The target is the N-terminal MTTase domain of tRNA-2-methylthio-N(6)-dimethylallyladenosine synthase from Thermoanaerobacter pseudethanolicus.

Target sequence: LYYHIETYGCQMNVHDSEKLAGMLEKMGYKYTENLEQADVLLFNTCAVREHAEIRVLGRVSQMKELKARNPNLIIGVSGCMMQEKNVVEAIKEKYSYIDIVFGTHNIYKFPQLLWEALN

Starting nanobody, numbered sequentially along the chain: EVQLVESGGGLVQPGRSLTLSCAASGFIVEDNIMGWYRQAPGKQRELVAAIFEFLIRYADSVKGRFTISRDNAKNSIYLQMNSLRPEDTALYYCAREILYFDDDVETYWGQGTQVTVSS

Predicted starting complex, target first:
């Protein structure tokens, strides 16, 4: 099983991505640079001034076709924008193929969220 | 052929307002990441505002004063600039960003419209 994490934003968000990678590796996943090989694909955002969150949404919108080719792919989005209730609701409404949405406060819950998405 | 045509720039006094327009052709504005950038003399081009789908983001220096909007029927985006300051003086560019699967970003620029804020 493989995972890929795309990290957008500041140095703090890189640290959060390293924590997520560590959790996935303890669960038996191996890193891949190839999005098409991944069984878990995470997009991790930082609430920075620039339009990084806009680009993340643009990138995530492209993943519908990837999920269609691999229905078992788990797609997750994390970061500060996921703490905005209206943003989370809009993502769930428009991007039903996204399986996991969690904020920076809930990184430690990621293994539980992944297990729930798999089941 | 992709084209972005900005208009609405001019010379205004501090505290006044301007509306910039960007008419797009060759692609559908609604389906793309769109933004406004500006470049003051001797400075690098910087993001002002960006829009994609339901998400809008601003540079800190313009939050609360500038509003980006999109009119899908006219295939256009706008920038409402209120409470203009001398430091807002710049050449303003409309931009379209294309995200490729391999992490490449290609940006298409308009010719720009000059905004000058001076007493």
């Amino acid at each position: 099983l493989y995972y890929h994490i795309e990290t957008y934003g500041c140095q703090m968000n890189v640290h959060d991505s390293e924590k997520l990678a560590g959790m996935l590796e303890k669960m038996g996943y191996k890193y891949t640079e190839n999005l098409e090989q991944a069984d878990v694909l995470l997009f991790n955002t930082c609430a920075v001034r620039e339009h990084a969150e806009i680009r993340v949404l643009g990138r995530v919108s492209q993943m519908k076709e990837l999920k269609a080719r691999n229905p078992n792919l788990i797609i997750g989005v994390s970061g500060c924008m996921m703490q905005e209730k209206n943003v989370v609701e809009a993502i769930k409404e428009k991007y039903s193929y996204i399986d996991i949405v969690f904020g920076t406060h809930n990184i430690y819950k990621f293994p539980q969220l992944l297990w729930e998405a798999l089941n | 052929e992709v084209q972005l045509v900005e208009s609405g720039g001019g010379l205004v006094q501090p505290g006044r307002s301007l509306t910039l327009s960007c008419a797009a052709s060759g692609f559908i504005v609604e389906d793309n990441i769109m933004g406004w950038y500006r470049q003051a003399p001797g400075k690098q081009r910087e993001l002002v505002a960006a829009i994609f789908e339901f998400l809008i983001r601003y540079a800190d220096s313009v939050k609360g004063r500038f509003t980006i909007s999109r009119d899908n029927a006219k295939n256009s985006i706008y920038l409402q600039m209120n409470s203009l300051r001398p430091e807002d003086t710049a050449l303003y560019y409309c931009a379209r960003e294309i995200l490729y699967f391999d992490d490449d970003v290609e940006t298409y620029w308009g010719q720009g419209t000059q905004v000058t804020v001076s007493s």

The structures and binding effects described here all come from computational prediction, not from experiment.

## Design 1: R57K and Y58E

With R57K and Y58E in CDR2, predicted affinity decreases sharply, so the starting nanobody remains the incumbent, the best design so far. Binder R57 forms salt bridges with target E53 and E84 and rests against I54, while binder Y58 has no consistent partner. The variant cannot be placed reliably. Lysine may not span both carboxylates as arginine can, though Y58E could also contribute.

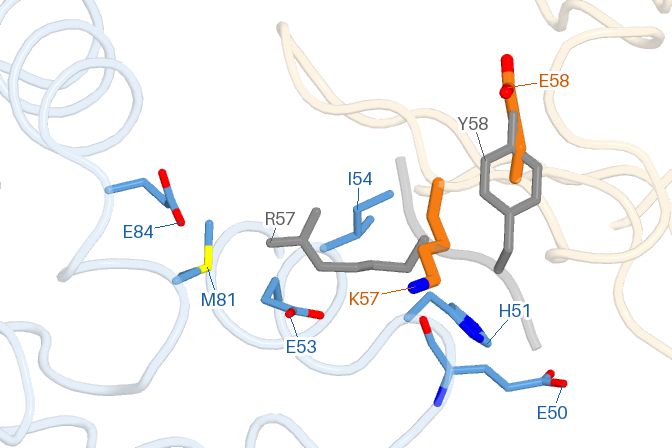
R57K and Y58E near target E53, I54 and E84, with old side chains in gray, new ones in orange and target residues in blue. Only one of the repeated predictions is pictured each time, with dashes for its possible hydrogen bonds; the discussion ignores those that don't recur across predictions.

## Design 2: A59W and V105D

A59W with V105D is predicted to bind worse than the incumbent. Binder A59 makes no stable contact, whereas V105 lies against target R55. Aspartate might seem a natural partner for arginine, but it removes nonpolar surface, and the bulky tryptophan could disturb CDR2. Without a dependable pose, both explanations stay open.

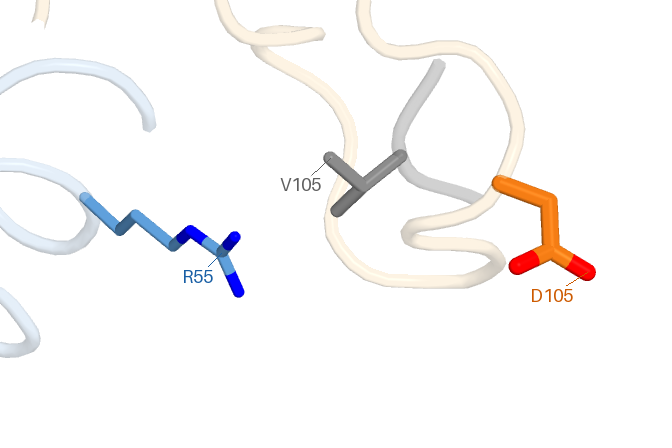
V105D beside target R55, with the variant laid onto the earlier design's pose.

## Design 3: F52N

F52N is predicted to be strongly deleterious. The binder's ring covers a helical patch formed by target I54, L57, G58 and S61, where the glycine leaves room for a large side chain. The mutant has no convincing pose, probably because a small polar amide cannot cover that surface.

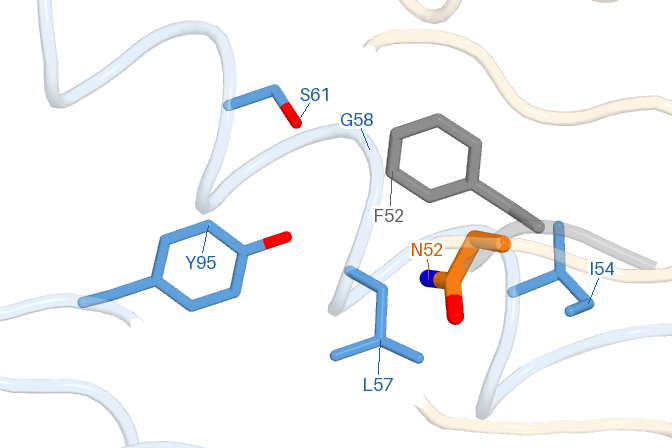
F52N with target I54, L57, G58 and S61.

## Design 4: E53Q and L55F

Combining E53Q and L55F makes the nanobody far less likely to bind, by the model. Binder E53 touches target L57 and pairs with K94, and binder L55 fits among target E53, I54, L57 and M81. Glutamine gives up the charge and phenylalanine may crowd the leucine's site, but the complex is too uncertain to say which matters.

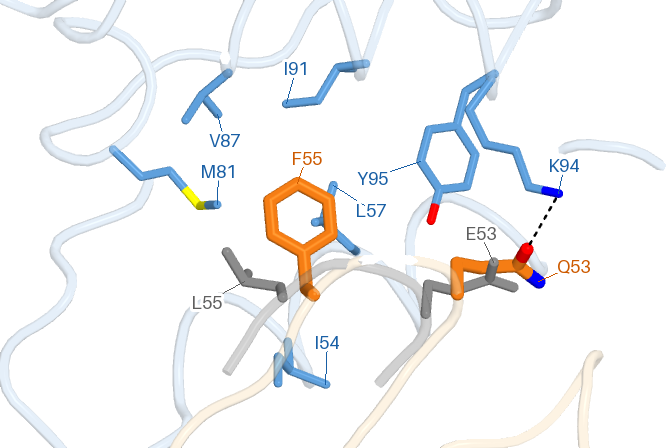
E53Q and L55F among target I54, L57, M81 and K94.

## Design 5: I51M and E97Y

Predicted affinity decreases with I51M and E97Y. Binder I51 only grazes target I54, but E97 in CDR3 hydrogen-bonds to target H51 and forms a salt bridge with R55. Losing that carboxylate is the likelier cause, although the mutations are not separated and no reliable pose emerges.

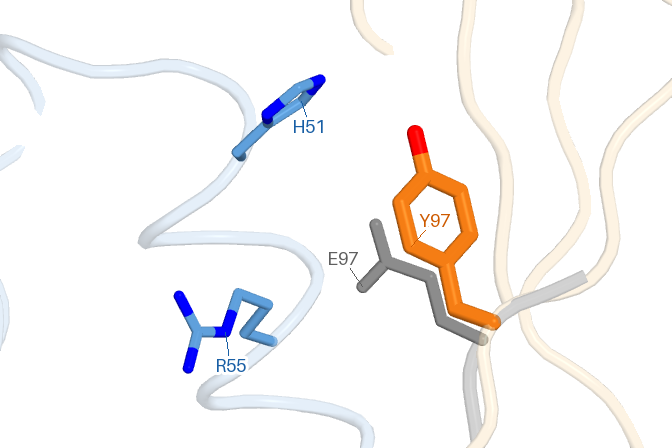
E97Y next to target H51 and R55.

## Design 6: F54G and D103E

The design carrying F54G and D103E is predicted to bind much worse. Binder F54 occupies a hydrophobic patch of target L57, V87, A90, I91 and Y95. Binder D103 pairs with target R59 while sitting near the like-charged E6. The variant's placement is unresolved, but D103E keeps its charge whereas F54G deletes an entire ring, making glycine the main suspect.

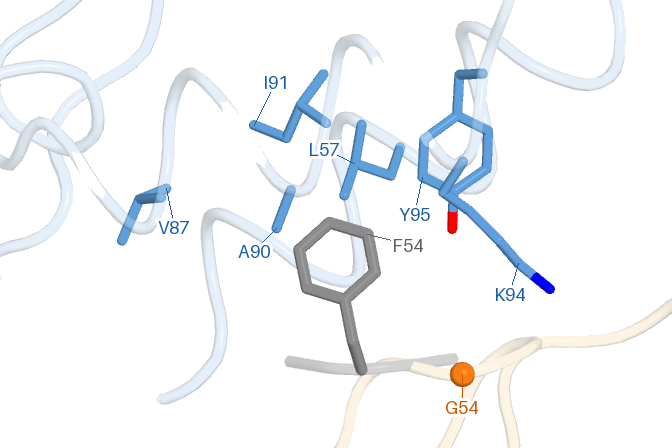
F54G with target L57, V87, A90, I91 and Y95.

## Design 7: L55N

L55N alone brings a large decrease in predicted affinity. The binder's leucine sits against target E53, I54, L57 and M81, a mostly nonpolar setting. Asparagine is similar in size, but its amide is costly to remove from water, which may be why the model finds no dependable complex.

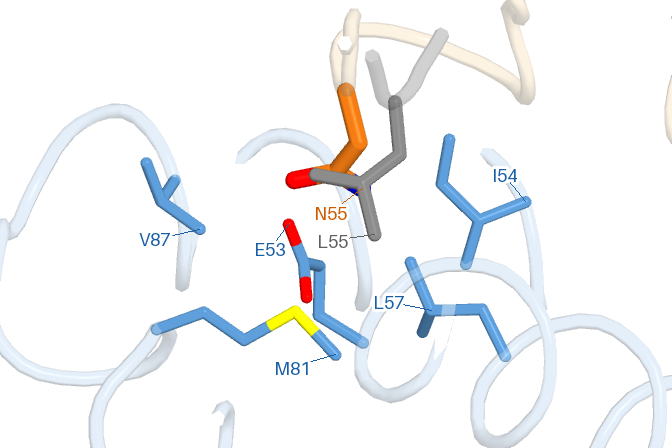
L55N among target E53, I54, L57 and M81.

## Design 8: E97N

By the model, the E97N variant is much less likely to bind. Asparagine is shorter than glutamate and neutral, so it cannot keep the salt bridge to target R55 and may fall short of H51. No trustworthy pose confirms this, but the single mutation shows that the prediction depends heavily on binder E97.

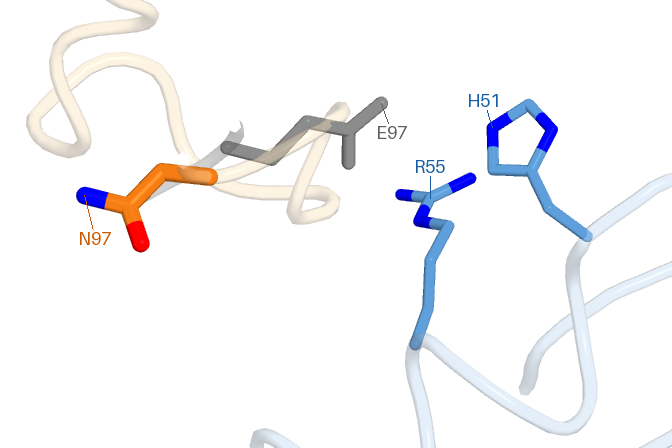
E97N beside target H51 and R55.

## Design 9: F101G and D102P

F101G and D102P in CDR3 are together predicted to be beneficial, and this design becomes the incumbent. Binder F101 lay against target Q62 and M63, with a backbone hydrogen bond to R59, and binder D102 had no regular contact. Now the glycine only brushes the target, while the proline settles onto target strand residues E6, T7 and Y8.

Elsewhere, binder I33 gains target R55 and G58, and binder R57 trades its bridge to target E84 for contact with H51. Binder F52 and F54 lose touch with target I54 and V87, respectively. A flexible glycine beside a rigid proline plausibly turns the loop toward the strand, but the credit belongs to the pair.

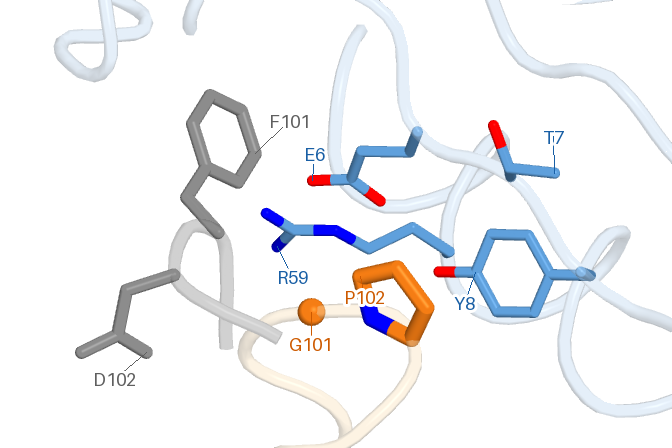
F101G and D102P near target E6, T7, Y8 and R59, with the old binder laid onto the new pose.

## Design 10: E53D

Predicted affinity increases with E53D, which is carried forward. In the previous incumbent, binder E53 simply leans on target L57. Aspartate forms a salt bridge with target K94 and both touches and hydrogen-bonds to Y95. Binder A50 and F54 also pick up target I54 and I91, respectively, while binder R57 leaves target H51. Glutamate reaches K94 in other designs, so the shorter acid's advantage may lie in engaging Y95 as well.

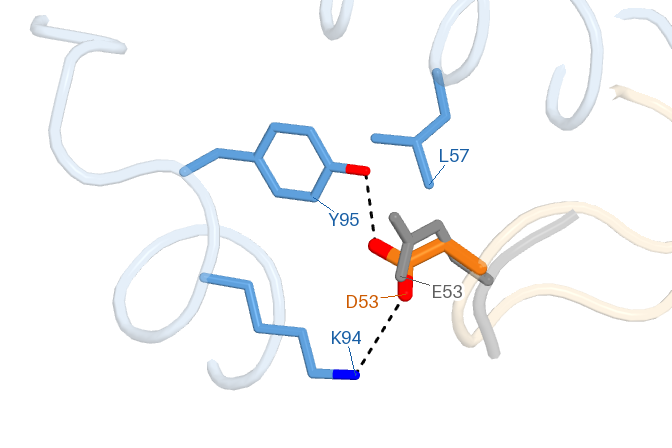
E53D with target L57, K94 and Y95.

## Design 11: E97H

E97H is predicted to bind worse than the incumbent. The hydrogen bond to target H51 and the salt bridge to R55 disappear, and histidine finds no lasting replacement. Binder V105 also comes away from target R55. As with tyrosine and asparagine, the simplest reading is that this site needs a negative charge.

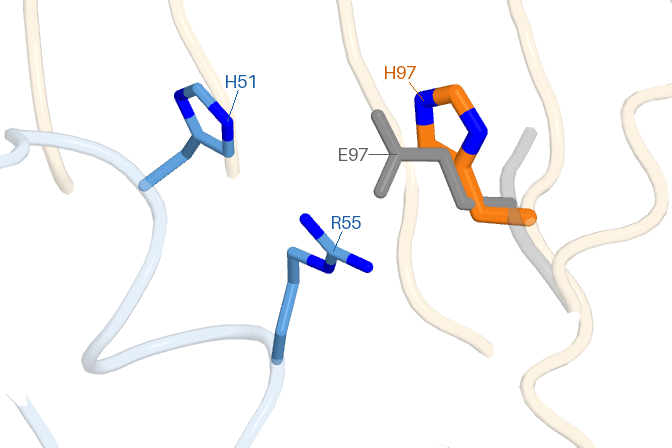
E97H near target H51 and R55.

## Design 12: D53E and P102L

The reversion D53E, combined with P102L, is predicted to be deleterious. Binder E53 keeps the bridge to target K94 but exchanges Y95 for L57. Binder L102 reaches further than proline, adding target T7, F43, R55, V56 and R59, plus backbone hydrogen bonds to E6 and R55. Broader contact is therefore no guarantee: losing the Y95 bond or proline's rigidity may outweigh it.

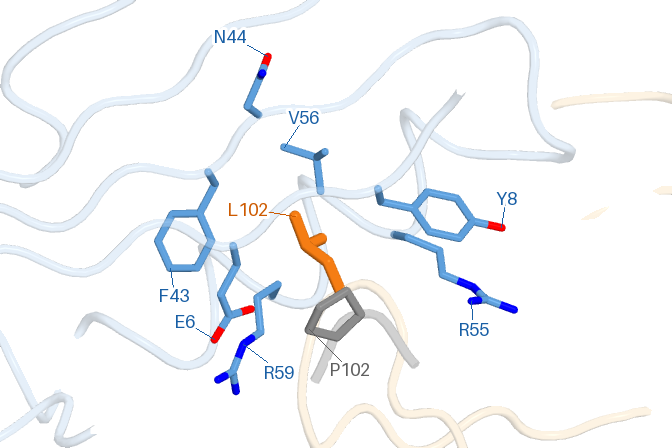
P102L among target E6, Y8, F43, R55, V56 and R59.

## Design 13: R57D and Y100L

R57D plus Y100L lowers predicted affinity. Reversing the charge at binder position 57 removes the bridges to target E53 and E84. The aspartate bonds to the backbone of target H51 but sits near E50, where repulsion is likely. In CDR3, L100 lacks the backbone hydrogen bond to target R59, and binder L99 loses its own to target Q62, so either mutation could be costly.

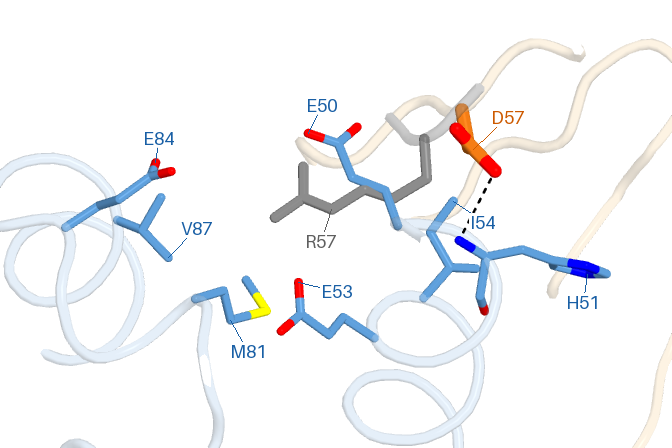
R57D with target E50, H51, E53 and E84.

## Design 14: F54N and G101L

With F54N and G101L, the model considers binding far less likely. Asparagine is a poor substitute for a ring lying on target L57, A90, I91 and Y95, and leucine may prevent a loop shape that binder G101 allows. Both are inferences from the incumbent, since the variant has no well-defined pose.

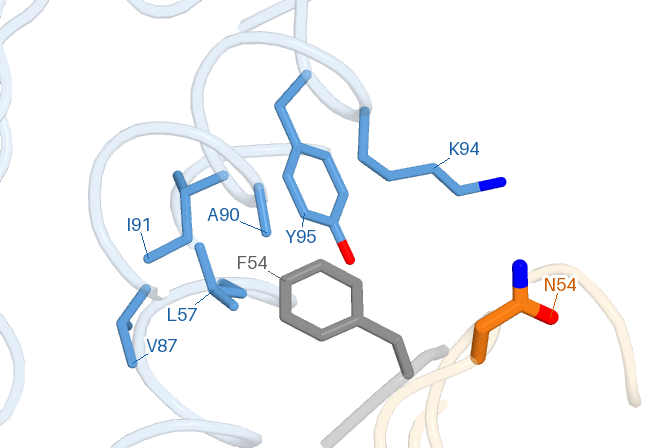
F54N facing target L57, A90, I91 and Y95.

## Design 15: L99V and Y100H

The L99V and Y100H design is predicted to bind better and takes over as incumbent. Binder V99 retains leucine's contacts with target Y8 and R55 and its backbone hydrogen bond to Q62, and adds packing against R59. Binder H100 keeps tyrosine's backbone bond to target R59, and binder P102 regains target T7. The compact valine may seat the loop more snugly, though histidine's share is unknown.

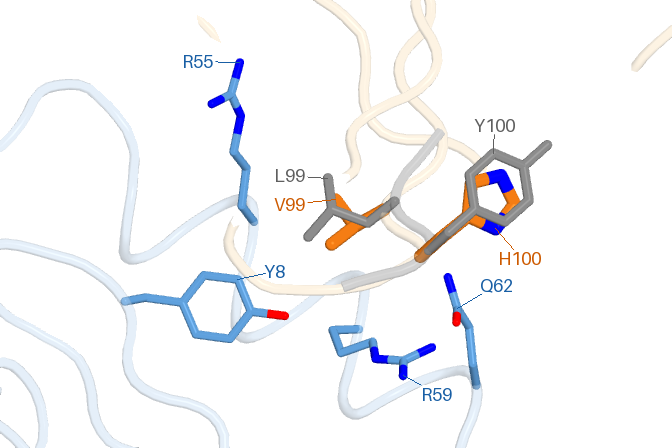
L99V and Y100H with target Y8, R55, R59 and Q62.

## Design 16: R57K and G101W

Predicted affinity falls steeply with R57K and G101W. Lysine holds the bridge to target E53 but not E84, and tryptophan, for all its size, only skims target Y8 and R59. Binder Y37 loses its hydrogen bond to target H51, and binder A50 parts from target I54. This fits a preference for arginine at 57, glycine at 101, or both.

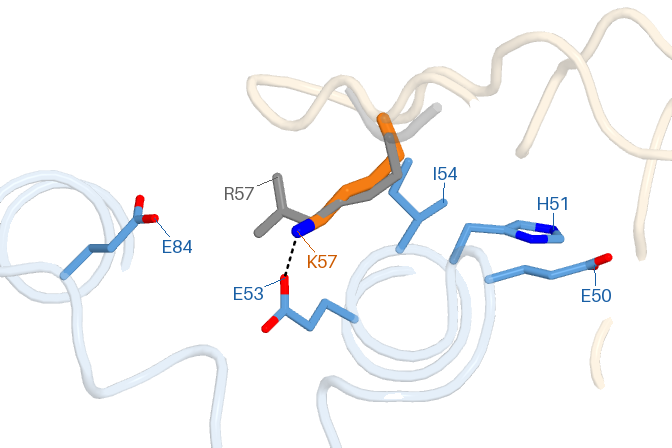
R57K near target H51, E53, I54 and E84.

## Design 17: H100E and P102R

H100E with P102R is predicted to be deleterious. Binder position 100 still bonds to target R59 through the backbone, but R102 touches only target T7, where proline also covered E6 and Y8. Neither new charge forms a salt bridge, and reduced packing on the strand is the most apparent cost.

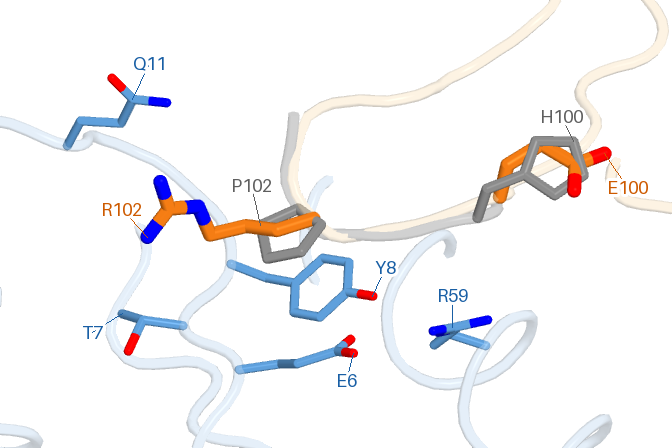
H100E and P102R beside target E6, T7, Y8 and R59.

## Design 18: F54Y and G101D

F54Y and G101D give a design predicted to bind far worse. Tyrosine contacts only target K94, leaving the hydrophobic patch that phenylalanine filled, perhaps because its hydroxyl is hard to bury. Binder D101 makes only glancing contact and brings an acid near target E6. Binder Y37 also loses its bond to target H51, and binder A50 and D53 lose their packing on target I54 and Y95, respectively.

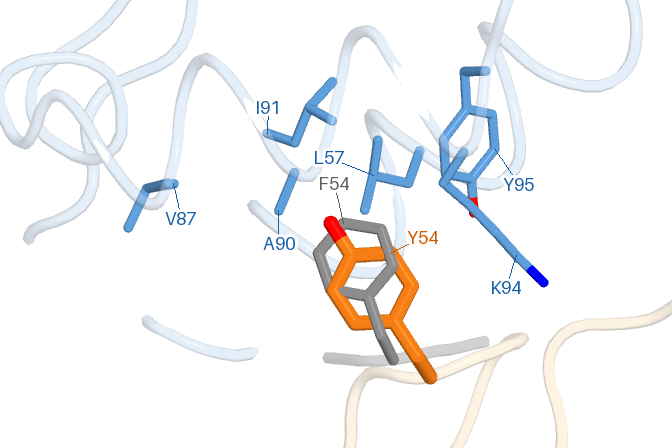
F54Y with target L57, V87, I91, K94 and Y95.

## Design 19: L55N

L55N, now made in the current incumbent, decreases predicted affinity. Asparagine stays against target I54 and gains a hydrogen bond to Y95, but gives up E53 and L57. Binder Y37, A50 and F54 lose their respective links to target H51, I54 and L57. The new polar bond apparently does not repay the lost packing, in keeping with design 7.

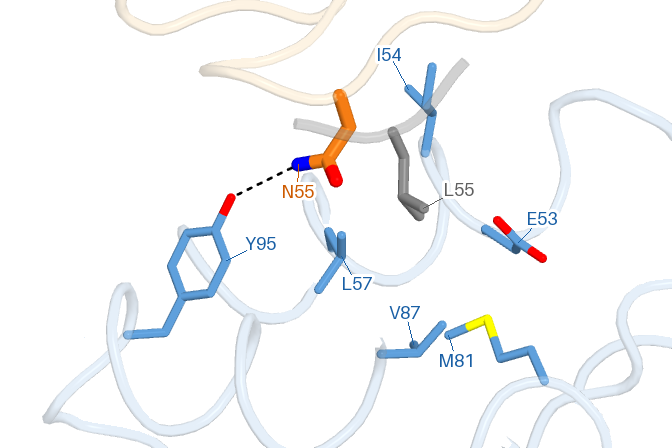
L55N near target E53, I54, L57 and Y95.

## The best design and what the predictions favor

Design 15 ranks highest and is predicted to bind far better than the start. It carries E53D, L99V, Y100H, F101G and D102P.

Final sequence: EVQLVESGGGLVQPGRSLTLSCAASGFIVEDNIMGWYRQAPGKQRELVAAIFDFLIRYADSVKGRFTISRDNAKNSIYLQMNSLRPEDTALYYCAREIVHGPDDVETYWGQGTQVTVSS

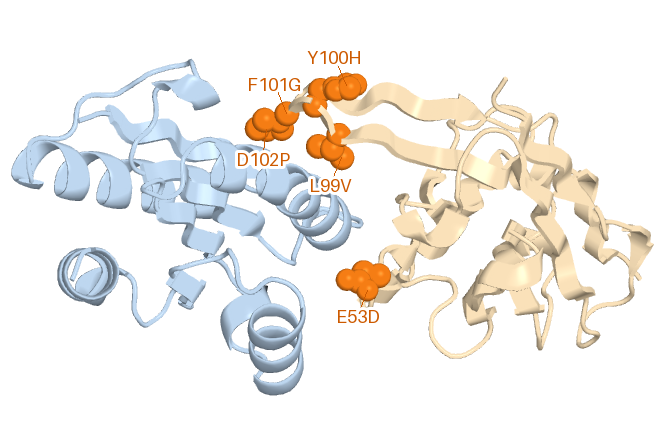
The final complex, with the target in pale blue, the binder in pale orange and side chains that differ from the start as orange spheres.

The predictions favor a hydrophobic CDR2 core, with binder F52, F54 and L55 covering the target helices around I54, L57 and I91. Around it they favor matched charges: a short acid at binder 53 for target K94 and Y95, arginine at binder 57 for target E53 and E84, and glutamate at binder 97 for target H51 and R55. In CDR3, the preferred combination is V99 and H100, which make backbone bonds to target Q62 and R59, followed by a glycine and a proline, with the proline lying on the target's E6 to Y8 strand.

The clearest changes to avoid, each tested alone, are asparagine at binder 52 or 55 and loss of the acid at 97. Replacing binder F54, R57, G101 or P102 also lowers predicted affinity every time, although that evidence comes only from paired mutations.